# A Helix and a Strand: Antibody Recognition of the Iron-Only Hydrogenase System Regulator

A lysine on a helix of the iron-only hydrogenase system regulator was the landmark of this site. The starting binder, an antibody Fv, surrounded it with heavy-chain loops, while the light chain reached farther along the helix and across a neighboring strand.

Target sequence: MKKVAVISAILEEPKECQFKFNEVVSGFKGIIKGRMGIPCEEEGVSIVCIAVVGEMDTINSLTGKLGNIPHVSVKTSISKKEV

Starting Fv: VH: QVQLVQSGAEVKKPGASVKVSCKAFGYTFTKHNIHWVRQAPGQGLEWVGWIKLKSGTTNYAQKFQGRVTMTRDTSISTAYMELSRLRSDDTAVYYCARDSDIYINLAIWGQGTMVTVSS VL: DIQMTQSPSSVSASVGDRVTIACRASESIFNDLNWYQQRPGKAPQLLIYAASYLHSGVPSRFSGSGSGTDFTLTINSLQPEDFATYYCQQIFFPHLTFGGGTKLEIK

The predicted pose of the binder on its target:
Amino acid sequence: MKKVAVISAILEEPKECQFKFNEVVSGFKGIIKGRMGIPCEEEGVSIVCIAVVGEMDTINSLTGKLGNIPHVSVKTSISKKEV
Amino acid sequence: QVQLVQSGAEVKKPGASVKVSCKAFGYTFTKHNIHWVRQAPGQGLEWVGWIKLKSGTTNYAQKFQGRVTMTRDTSISTAYMELSRLRSDDTAVYYCARDSDIYINLAIWGQGTMVTVSS
Amino acid sequence: DIQMTQSPSSVSASVGDRVTIACRASESIFNDLNWYQQRPGKAPQLLIYAASYLHSGVPSRFSGSGSGTDFTLTINSLQPEDFATYYCQQIFFPHLTFGGGTKLEIK
């Protein structure tokens, strides 16, 4: 059963964590429908939003792996609609 | 003012080595990374590699693996790139560049160092 | 390595023209793409980062768009100082590869 979700992330030290973040995301390409990164220079962070469609276990795995990266704050919003 | 100043032009013979320096001014040296980019005459830009100035960790483009060494001396805010076993096709302008404060974009560039390899 | 292909390799245009330059990645890099301008005899200068964000001090006649594998740089109303070579660079994953460049020449 596939779910639609949005993963929102804040990279608080983007130069230290950006490539590890991208490496994790690359391992989940099969569920990713879109990703946008916004470098917020004055605030000193990067904002990354990832649109995903996939099995709940896969979405949770991605969320968990991203959240384990130092200086990354992640939240996942899951649609109630199933696809 | 933030700037990168590179060492002067070099003329080398094939088989020799060259070491280019890049001295940083106007910012905390170890808070940023240095990238090295080269450009052969009439050609495009080619990424050589980068060094994280705090840790000394490096990443080199595959083409240069085994021939390039990037180092830094934090006490004098200077990064170095050494290229060994030079060939005539290593003739290029070598640039150092610093990424911005929060993103990997090459916002600050040195003036470039011409390295000429000829018999 | 992620390969970056630019087209055209050169373009001739007049002051006041609108020019579009393309850059294609060999795999998805999302929006992790920068654009640089290099005038003859000078070091490159950053124009656009994250595919569409203008670097500080860059005129608004420059714009970037695209995501995934296909990107464009657009210059509206060319000025004499815009005749230069333009490079894209992916920064999604090492090694941080450049496109081959597009030379913009005066017609």

All structures and binding outcomes described here were predictions, with no affinity measurement behind them. The prefixes H: and L: mark the binder's heavy and light chains, and target residues have no prefix. Numbering is sequential along each chain and follows no antibody scheme. Each candidate was compared with the parent sequence, the best design up to that point, and replaced it only by ranking better.

## The helix face at K15 and F19

L:P94A, in CDR-L3, left computed binding about the same and was not kept. Alanine rested against the ring of F19 as proline had, suggesting that a small nonpolar group was enough there.

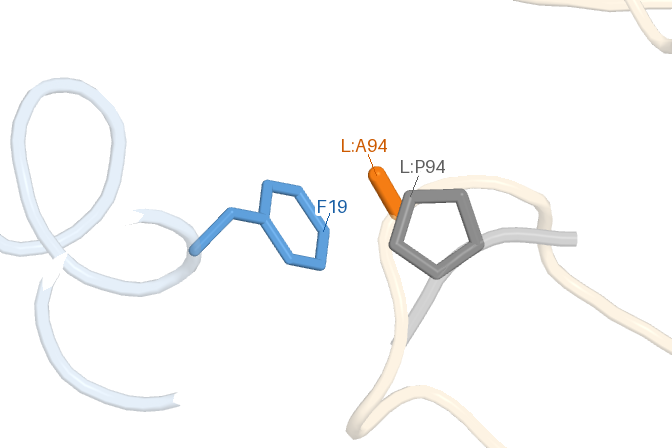
L:P94A beside F19, with the old side chain in gray, the new one in orange and the target residue in blue. Dashes in these pictures mark polar contacts in a single prediction; a bond that most other predictions lack is treated as absent in the text.

With H:N33Y, in CDR-H1, computed binding went up, and this candidate became the parent sequence. Asparagine had made no lasting contact with the target, whereas tyrosine hydrogen-bonded to the backbone of K15. The longer side chain probably spanned a gap that the short amide could not.

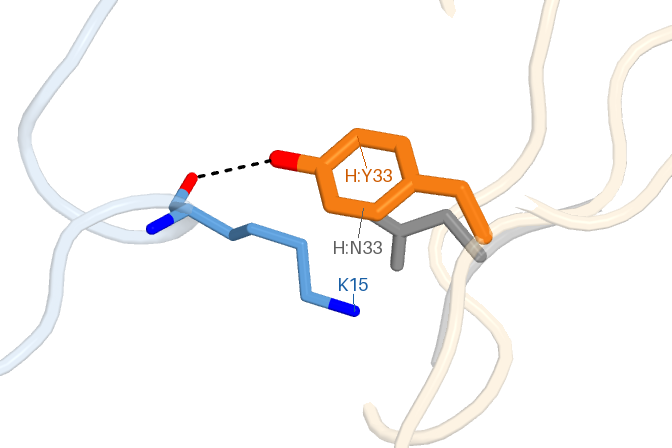
H:N33Y shown with K15.

The CDR-H3 substitution H:I104P ranked worse and was dropped. Isoleucine had lain against K15 and F19. Proline met Q18 and F19 instead, and H:W50 lost its own contact with F19. Proline restricts the backbone and lacks an amide hydrogen, so it may have altered how the loop sat on the helix.

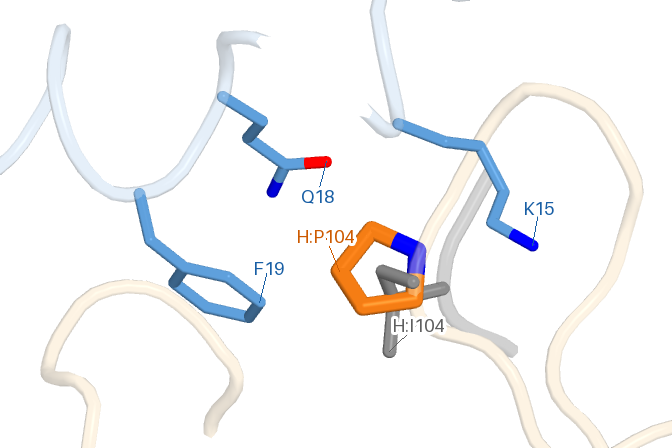
H:I104P with K15, Q18 and F19.

L:P94V scored about level with the parent sequence, so proline stayed. Valine maintained the contact with F19, and the loss of a hydrogen bond between H:H32 and K15 carried no evident cost. Proline, alanine and valine thus appeared to serve similarly beside this aromatic ring.

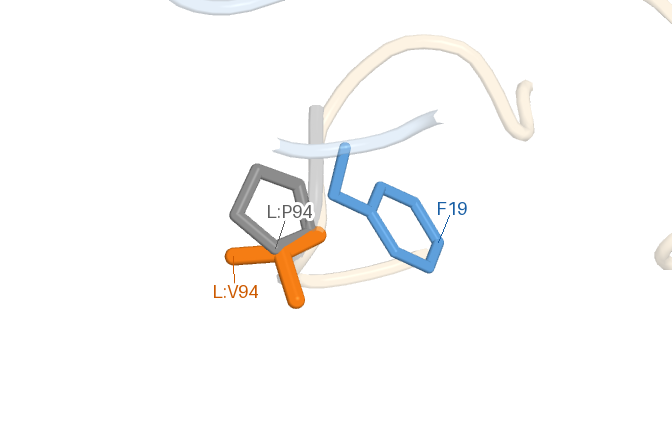
L:P94V next to F19.

H:Y33I was predicted to bind more tightly and was carried forward. Isoleucine gave up the hydrogen bond to the K15 backbone and only grazed that residue. The salt bridge from H:K52 to E16 also disappeared, as did the contact of H:I104 with F19. Across the interface, however, L:Y49 gained a hydrogen bond and close contact with E41, and L:Y53 settled against P39. The local contacts did not explain the gain, which may have come from a shift in how the whole Fv was seated.

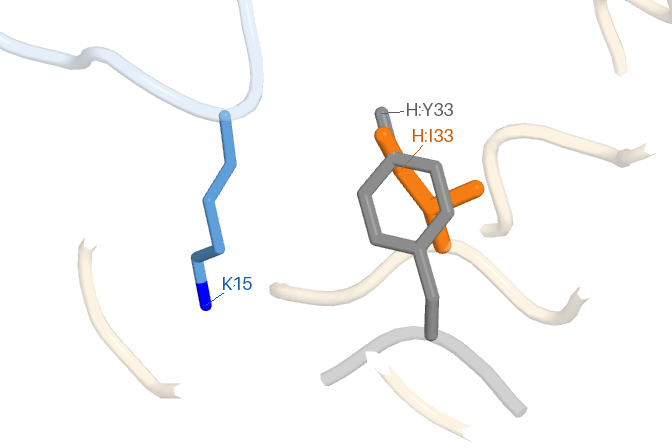
H:Y33I beside K15.

Shortening that side chain with H:I33A sent computed binding down, and isoleucine was retained. Alanine made no persistent contact with the target. Although H:I104 regained F19, close packing was lost between H:D99 and K15 and between L:Y49 and E41. Bulk at this position may have supported neighboring contacts even when it scarcely reached the target itself.

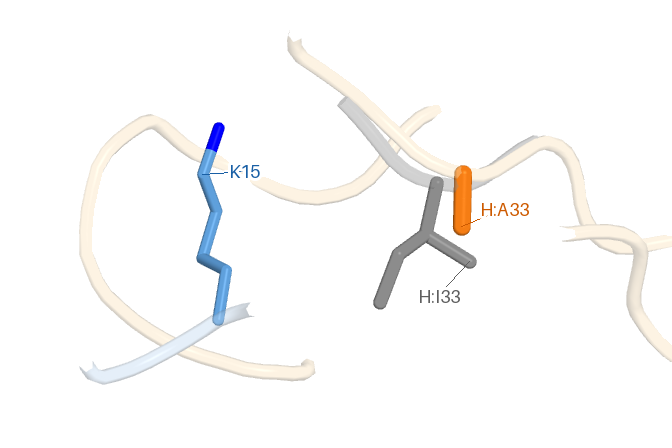
H:I33A shown with K15.

A candidate combining H:H32W, H:I33Q and H:S100T scored far below the parent sequence and was rejected. The histidine's hydrogen bond to K15 was gone, and each new residue only brushed the lysine. H:D99 also lost its salt bridge and packing with K15, and the backbone of H:D101 lost its hydrogen bond there. An enclosed lysine needs polar partners to replace the water it sheds, so their removal was a likely cause, though no single substitution could be blamed.

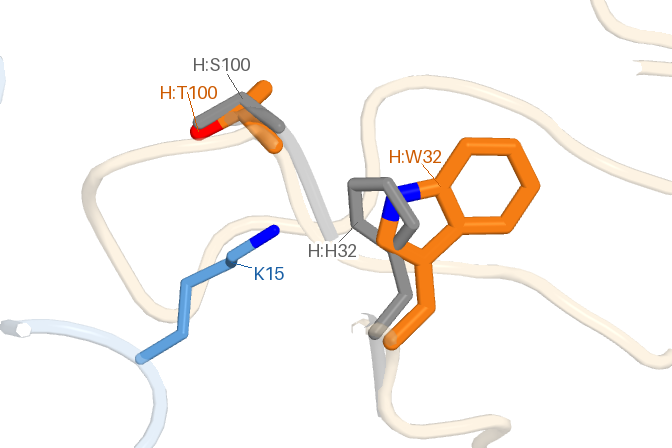
H:H32W and H:S100T around K15.

## CDR-L3 along the helix at N22

L:F92Y was strongly disfavored by the calculation and was not adopted. Phenylalanine had lain along N22, V25, S26 and K29. Tyrosine kept the hydrogen bond from its own backbone to N22 and added one to the backbone of N22, but its packing shrank to that residue alone. Nearby, L:S28 lost its backbone hydrogen bond to K29, and L:F30 came away from V25 and K29. In this parent sequence, accommodating the hydroxyl apparently cost more than was recovered by new contacts of H:I104 with K15 and F19 and of L:L96 with F19.

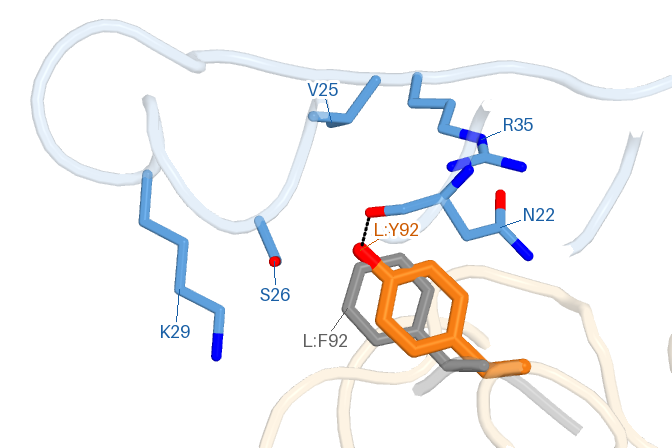
L:F92Y among N22, V25, S26, K29 and R35.

At the adjacent position, L:F93S was predicted to bind more weakly, so phenylalanine remained. Its ring had covered F19, N22 and E23, while serine only skimmed F19. L:F30 also lost contact with K29. H:I104, L:P94 and L:L96 all gained contact with F19, but seemingly could not replace a broad aromatic surface laid across the helix.

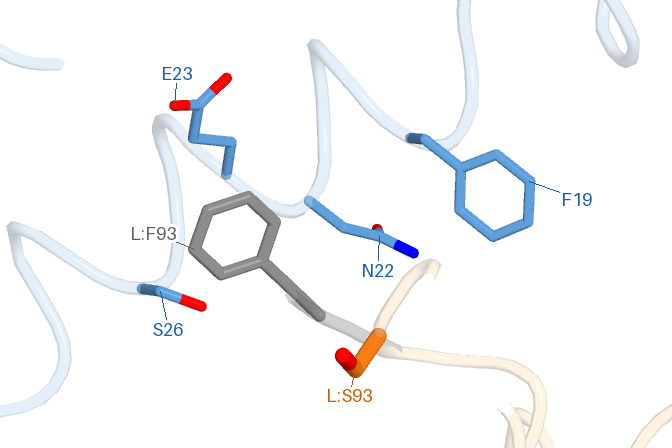
L:F93S with F19, N22, E23 and S26.

## The P39 patch and the polar seam at R35

Together, H:I102W, L:D32E and L:F92Y scored above the parent sequence, and all three were carried forward. In CDR-H3, isoleucine had touched P39 and E41, and the larger tryptophan extended that footprint to P14, C40 and G44. In CDR-L1, glutamate preserved the aspartate's hydrogen bond to N22 and salt bridge with R35, while also reaching Q18 to pack and hydrogen-bond there. L:Y92 held on to N22 but gave up V25, S26 and K29.

Elsewhere, H:K52 regained its salt bridge with E16, and H:I104 met K15 and F19. Contacts were lost between H:W50 and F19, L:S28 and K29, and L:F30 and V25. The wide indole ring was a plausible source of the gain, but this candidate alone could not apportion the credit.

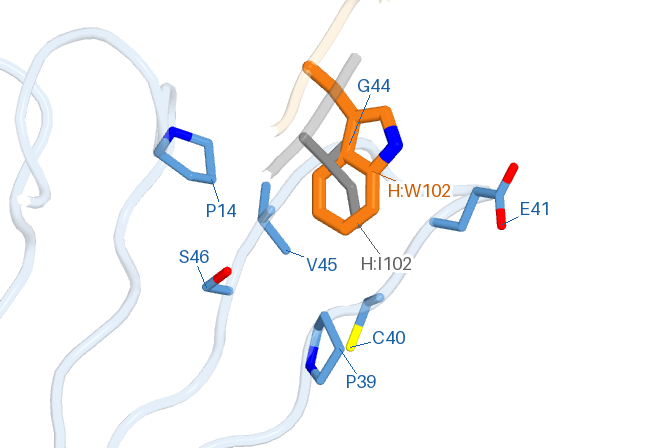
H:I102W with P14, P39, C40, E41, G44, V45 and S46.

Computed binding went down with L:N31E, which was discarded. Asparagine had hydrogen-bonded to the backbone of G37 in the strand, and glutamate merely leaned on that residue. An amide can donate a hydrogen bond and a charged carboxylate cannot, which probably accounted for the difference.

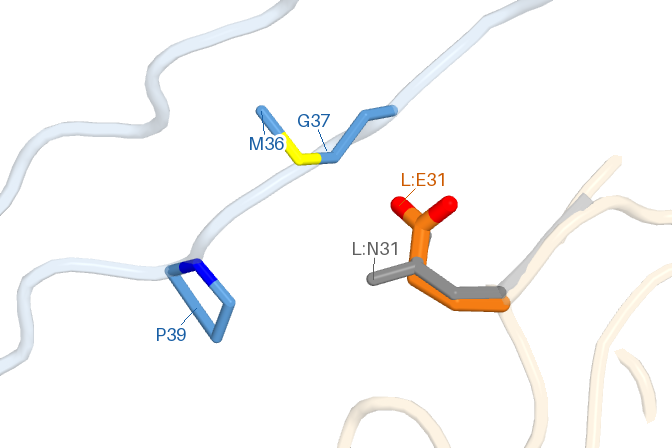
L:N31E beside M36, G37 and P39.

The reversion L:E32D made no appreciable difference to the ranking, and glutamate stayed. Aspartate no longer reached Q18 but kept the hydrogen bond to N22 and the salt bridge with R35, so the extra reach seemed dispensable. This candidate also differed from the strongly disfavored L:F92Y candidate only by H:I102W. That comparison pointed to a substantial contribution from the tryptophan, at least with L:Y92 present.

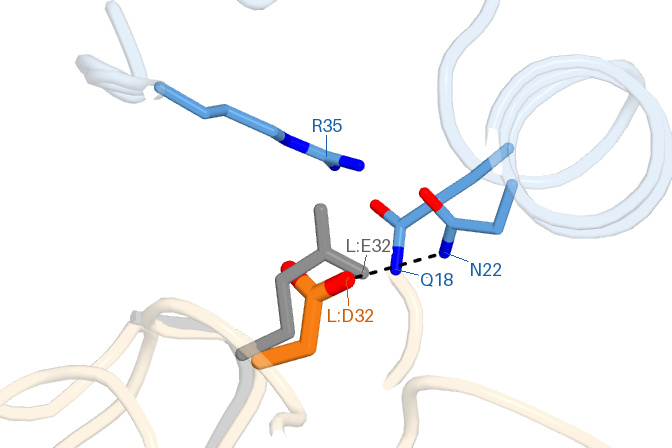
L:E32D with Q18, N22 and R35.

Another reversion, L:Y92F, ranked worse, leaving tyrosine in place. Phenylalanine kept the backbone hydrogen bond and packing at N22 and also touched R35. However, the salt bridge from L:E27 to K29 was lost, along with the backbone hydrogen bond from L:I91 to Q18 and the contact of L:F93 with N22. The earlier preference for phenylalanine had reversed, suggesting that this loop sat differently once H:W102 and L:E32 were present.

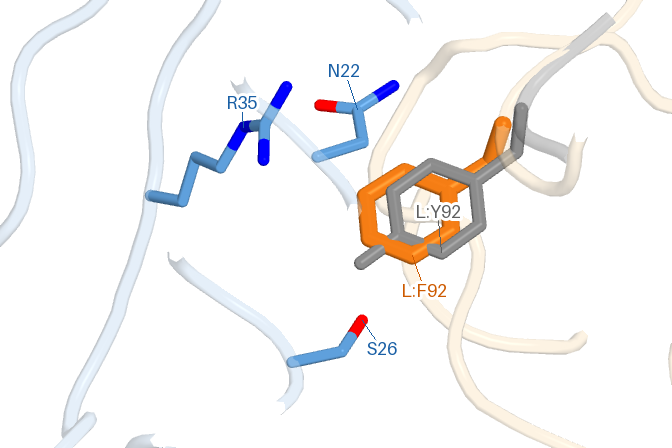
L:Y92F near N22, S26 and R35.

L:Y92R was predicted to bind far more weakly and was set aside. Arginine retained the N22 contacts and added a hydrogen bond to S26, but it brought a positive charge close to R35. The links from L:E27 to K29 and from L:I91 to Q18 were again lost, as was the packing of L:E32 against Q18. Charge repulsion probably contributed, and a new backbone hydrogen bond from H:S100 to K15 did not offset the losses.

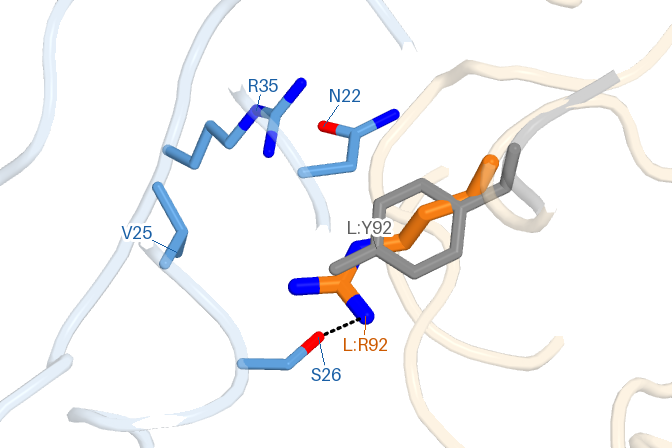
L:Y92R with N22, V25, S26 and R35.

The calculation was essentially indifferent to L:F30D, and the parent sequence stood. Aspartate lay against R35 as phenylalanine had and added a salt bridge to it, while L:Y92 gained a hydrogen bond to the same arginine. These polar gains may have been balanced by the cost of stripping water from the charges and giving up the aromatic ring.

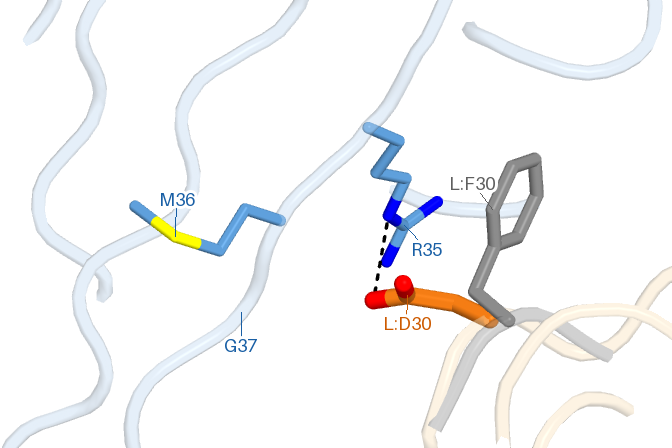
L:F30D beside R35, M36 and G37.

## The heavy-chain and light-chain flanks

H:I33Y was favored by the calculation and entered the parent sequence. Where isoleucine had only grazed K15, tyrosine lay against it, hydrogen-bonded to its backbone and formed a further hydrogen bond to E16. The backbones of H:S100 and H:W102 gained hydrogen bonds to K15 as that of H:D101 lost its own, and H:I104 left Q18. Isoleucine had outranked tyrosine earlier, when tyrosine offered only the bond to the K15 backbone. The intervening substitutions may have allowed it to engage the helix more fully.

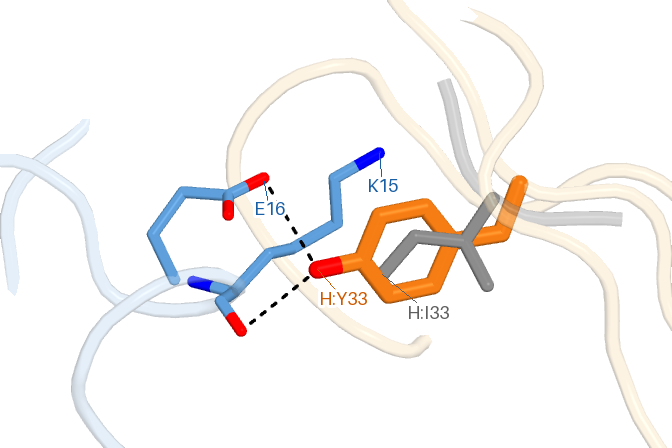
H:I33Y with K15 and E16.

The combination of L:F30A, L:N31T and L:Y92L ranked far worse and was not kept. In the parent sequence, these positions had rested against R35, hydrogen-bonded to the G37 backbone and held N22, respectively. The altered Fv could not be placed reliably on the target, so its contacts remained unknown. Removing two aromatic rings and an amide at once may have undermined the light-chain side, but the individual effects could not be separated.

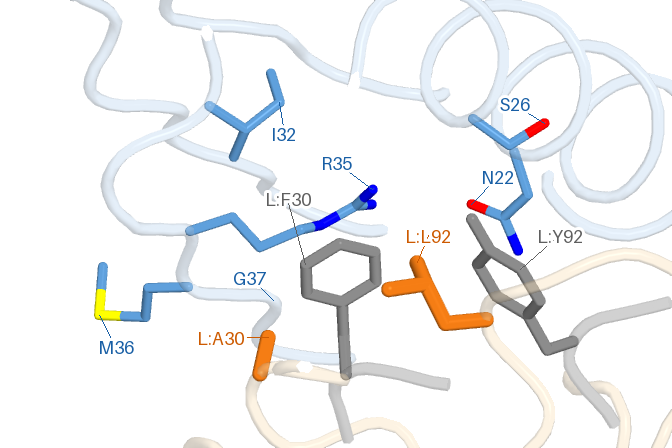
L:Y92L and L:F30A with N22, S26, I32, R35, M36 and G37.

## The interface as a whole

The best design overall was the candidate produced by H:I33Y. It differed from the starting Fv by H:N33Y, H:I102W, L:D32E and L:F92Y, and was predicted to bind far more tightly.

Final Fv: VH: QVQLVQSGAEVKKPGASVKVSCKAFGYTFTKHYIHWVRQAPGQGLEWVGWIKLKSGTTNYAQKFQGRVTMTRDTSISTAYMELSRLRSDDTAVYYCARDSDWYINLAIWGQGTMVTVSS VL: DIQMTQSPSSVSASVGDRVTIACRASESIFNELNWYQQRPGKAPQLLIYAASYLHSGVPSRFSGSGSGTDFTLTINSLQPEDFATYYCQQIYFPHLTFGGGTKLEIK

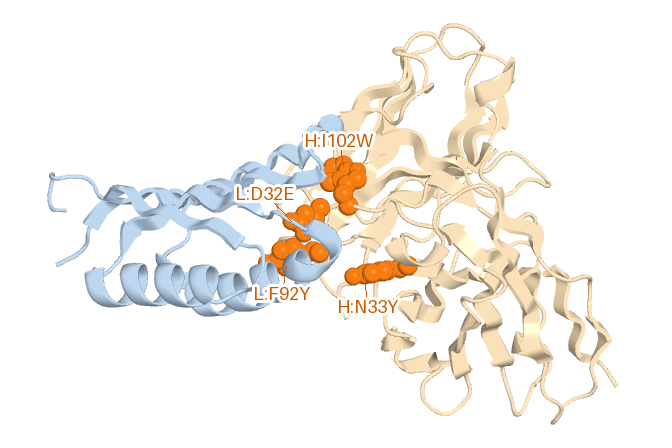
The whole final complex, with the target in pale blue, the binder in pale orange and the side chains that differ from the start as orange spheres.

On the heavy-chain side, the predictions favored a polar enclosure for K15, built from the acidic H:D99 and backbone groups of CDR-H1 and CDR-H3. A bulky residue at H:33 ranked above a small one, with tyrosine preferred in the final setting, where it reached both K15 and E16. The patch formed by P14, P39, C40, E41 and G44 suited the broad aromatic ring of H:W102.

On the light-chain side, the predictions favored an amide at L:31 for the G37 backbone and aromatic rings at L:92 and L:93 around N22. Either acidic residue at L:32 served N22 and R35. L:94 accepted each small nonpolar residue tried, and L:30 accepted aspartate in place of phenylalanine.

The calculation disfavored proline at H:104, alanine at H:33, serine at L:93, glutamate at L:31, a positive charge beside R35, and changes that stripped K15 of its polar partners. Additional hydrogen bonds or salt bridges did not reliably raise computed binding. At H:33 and L:92, the preferred side chain depended on the rest of the Fv, so a ranking obtained in one parent sequence was worth testing again in another.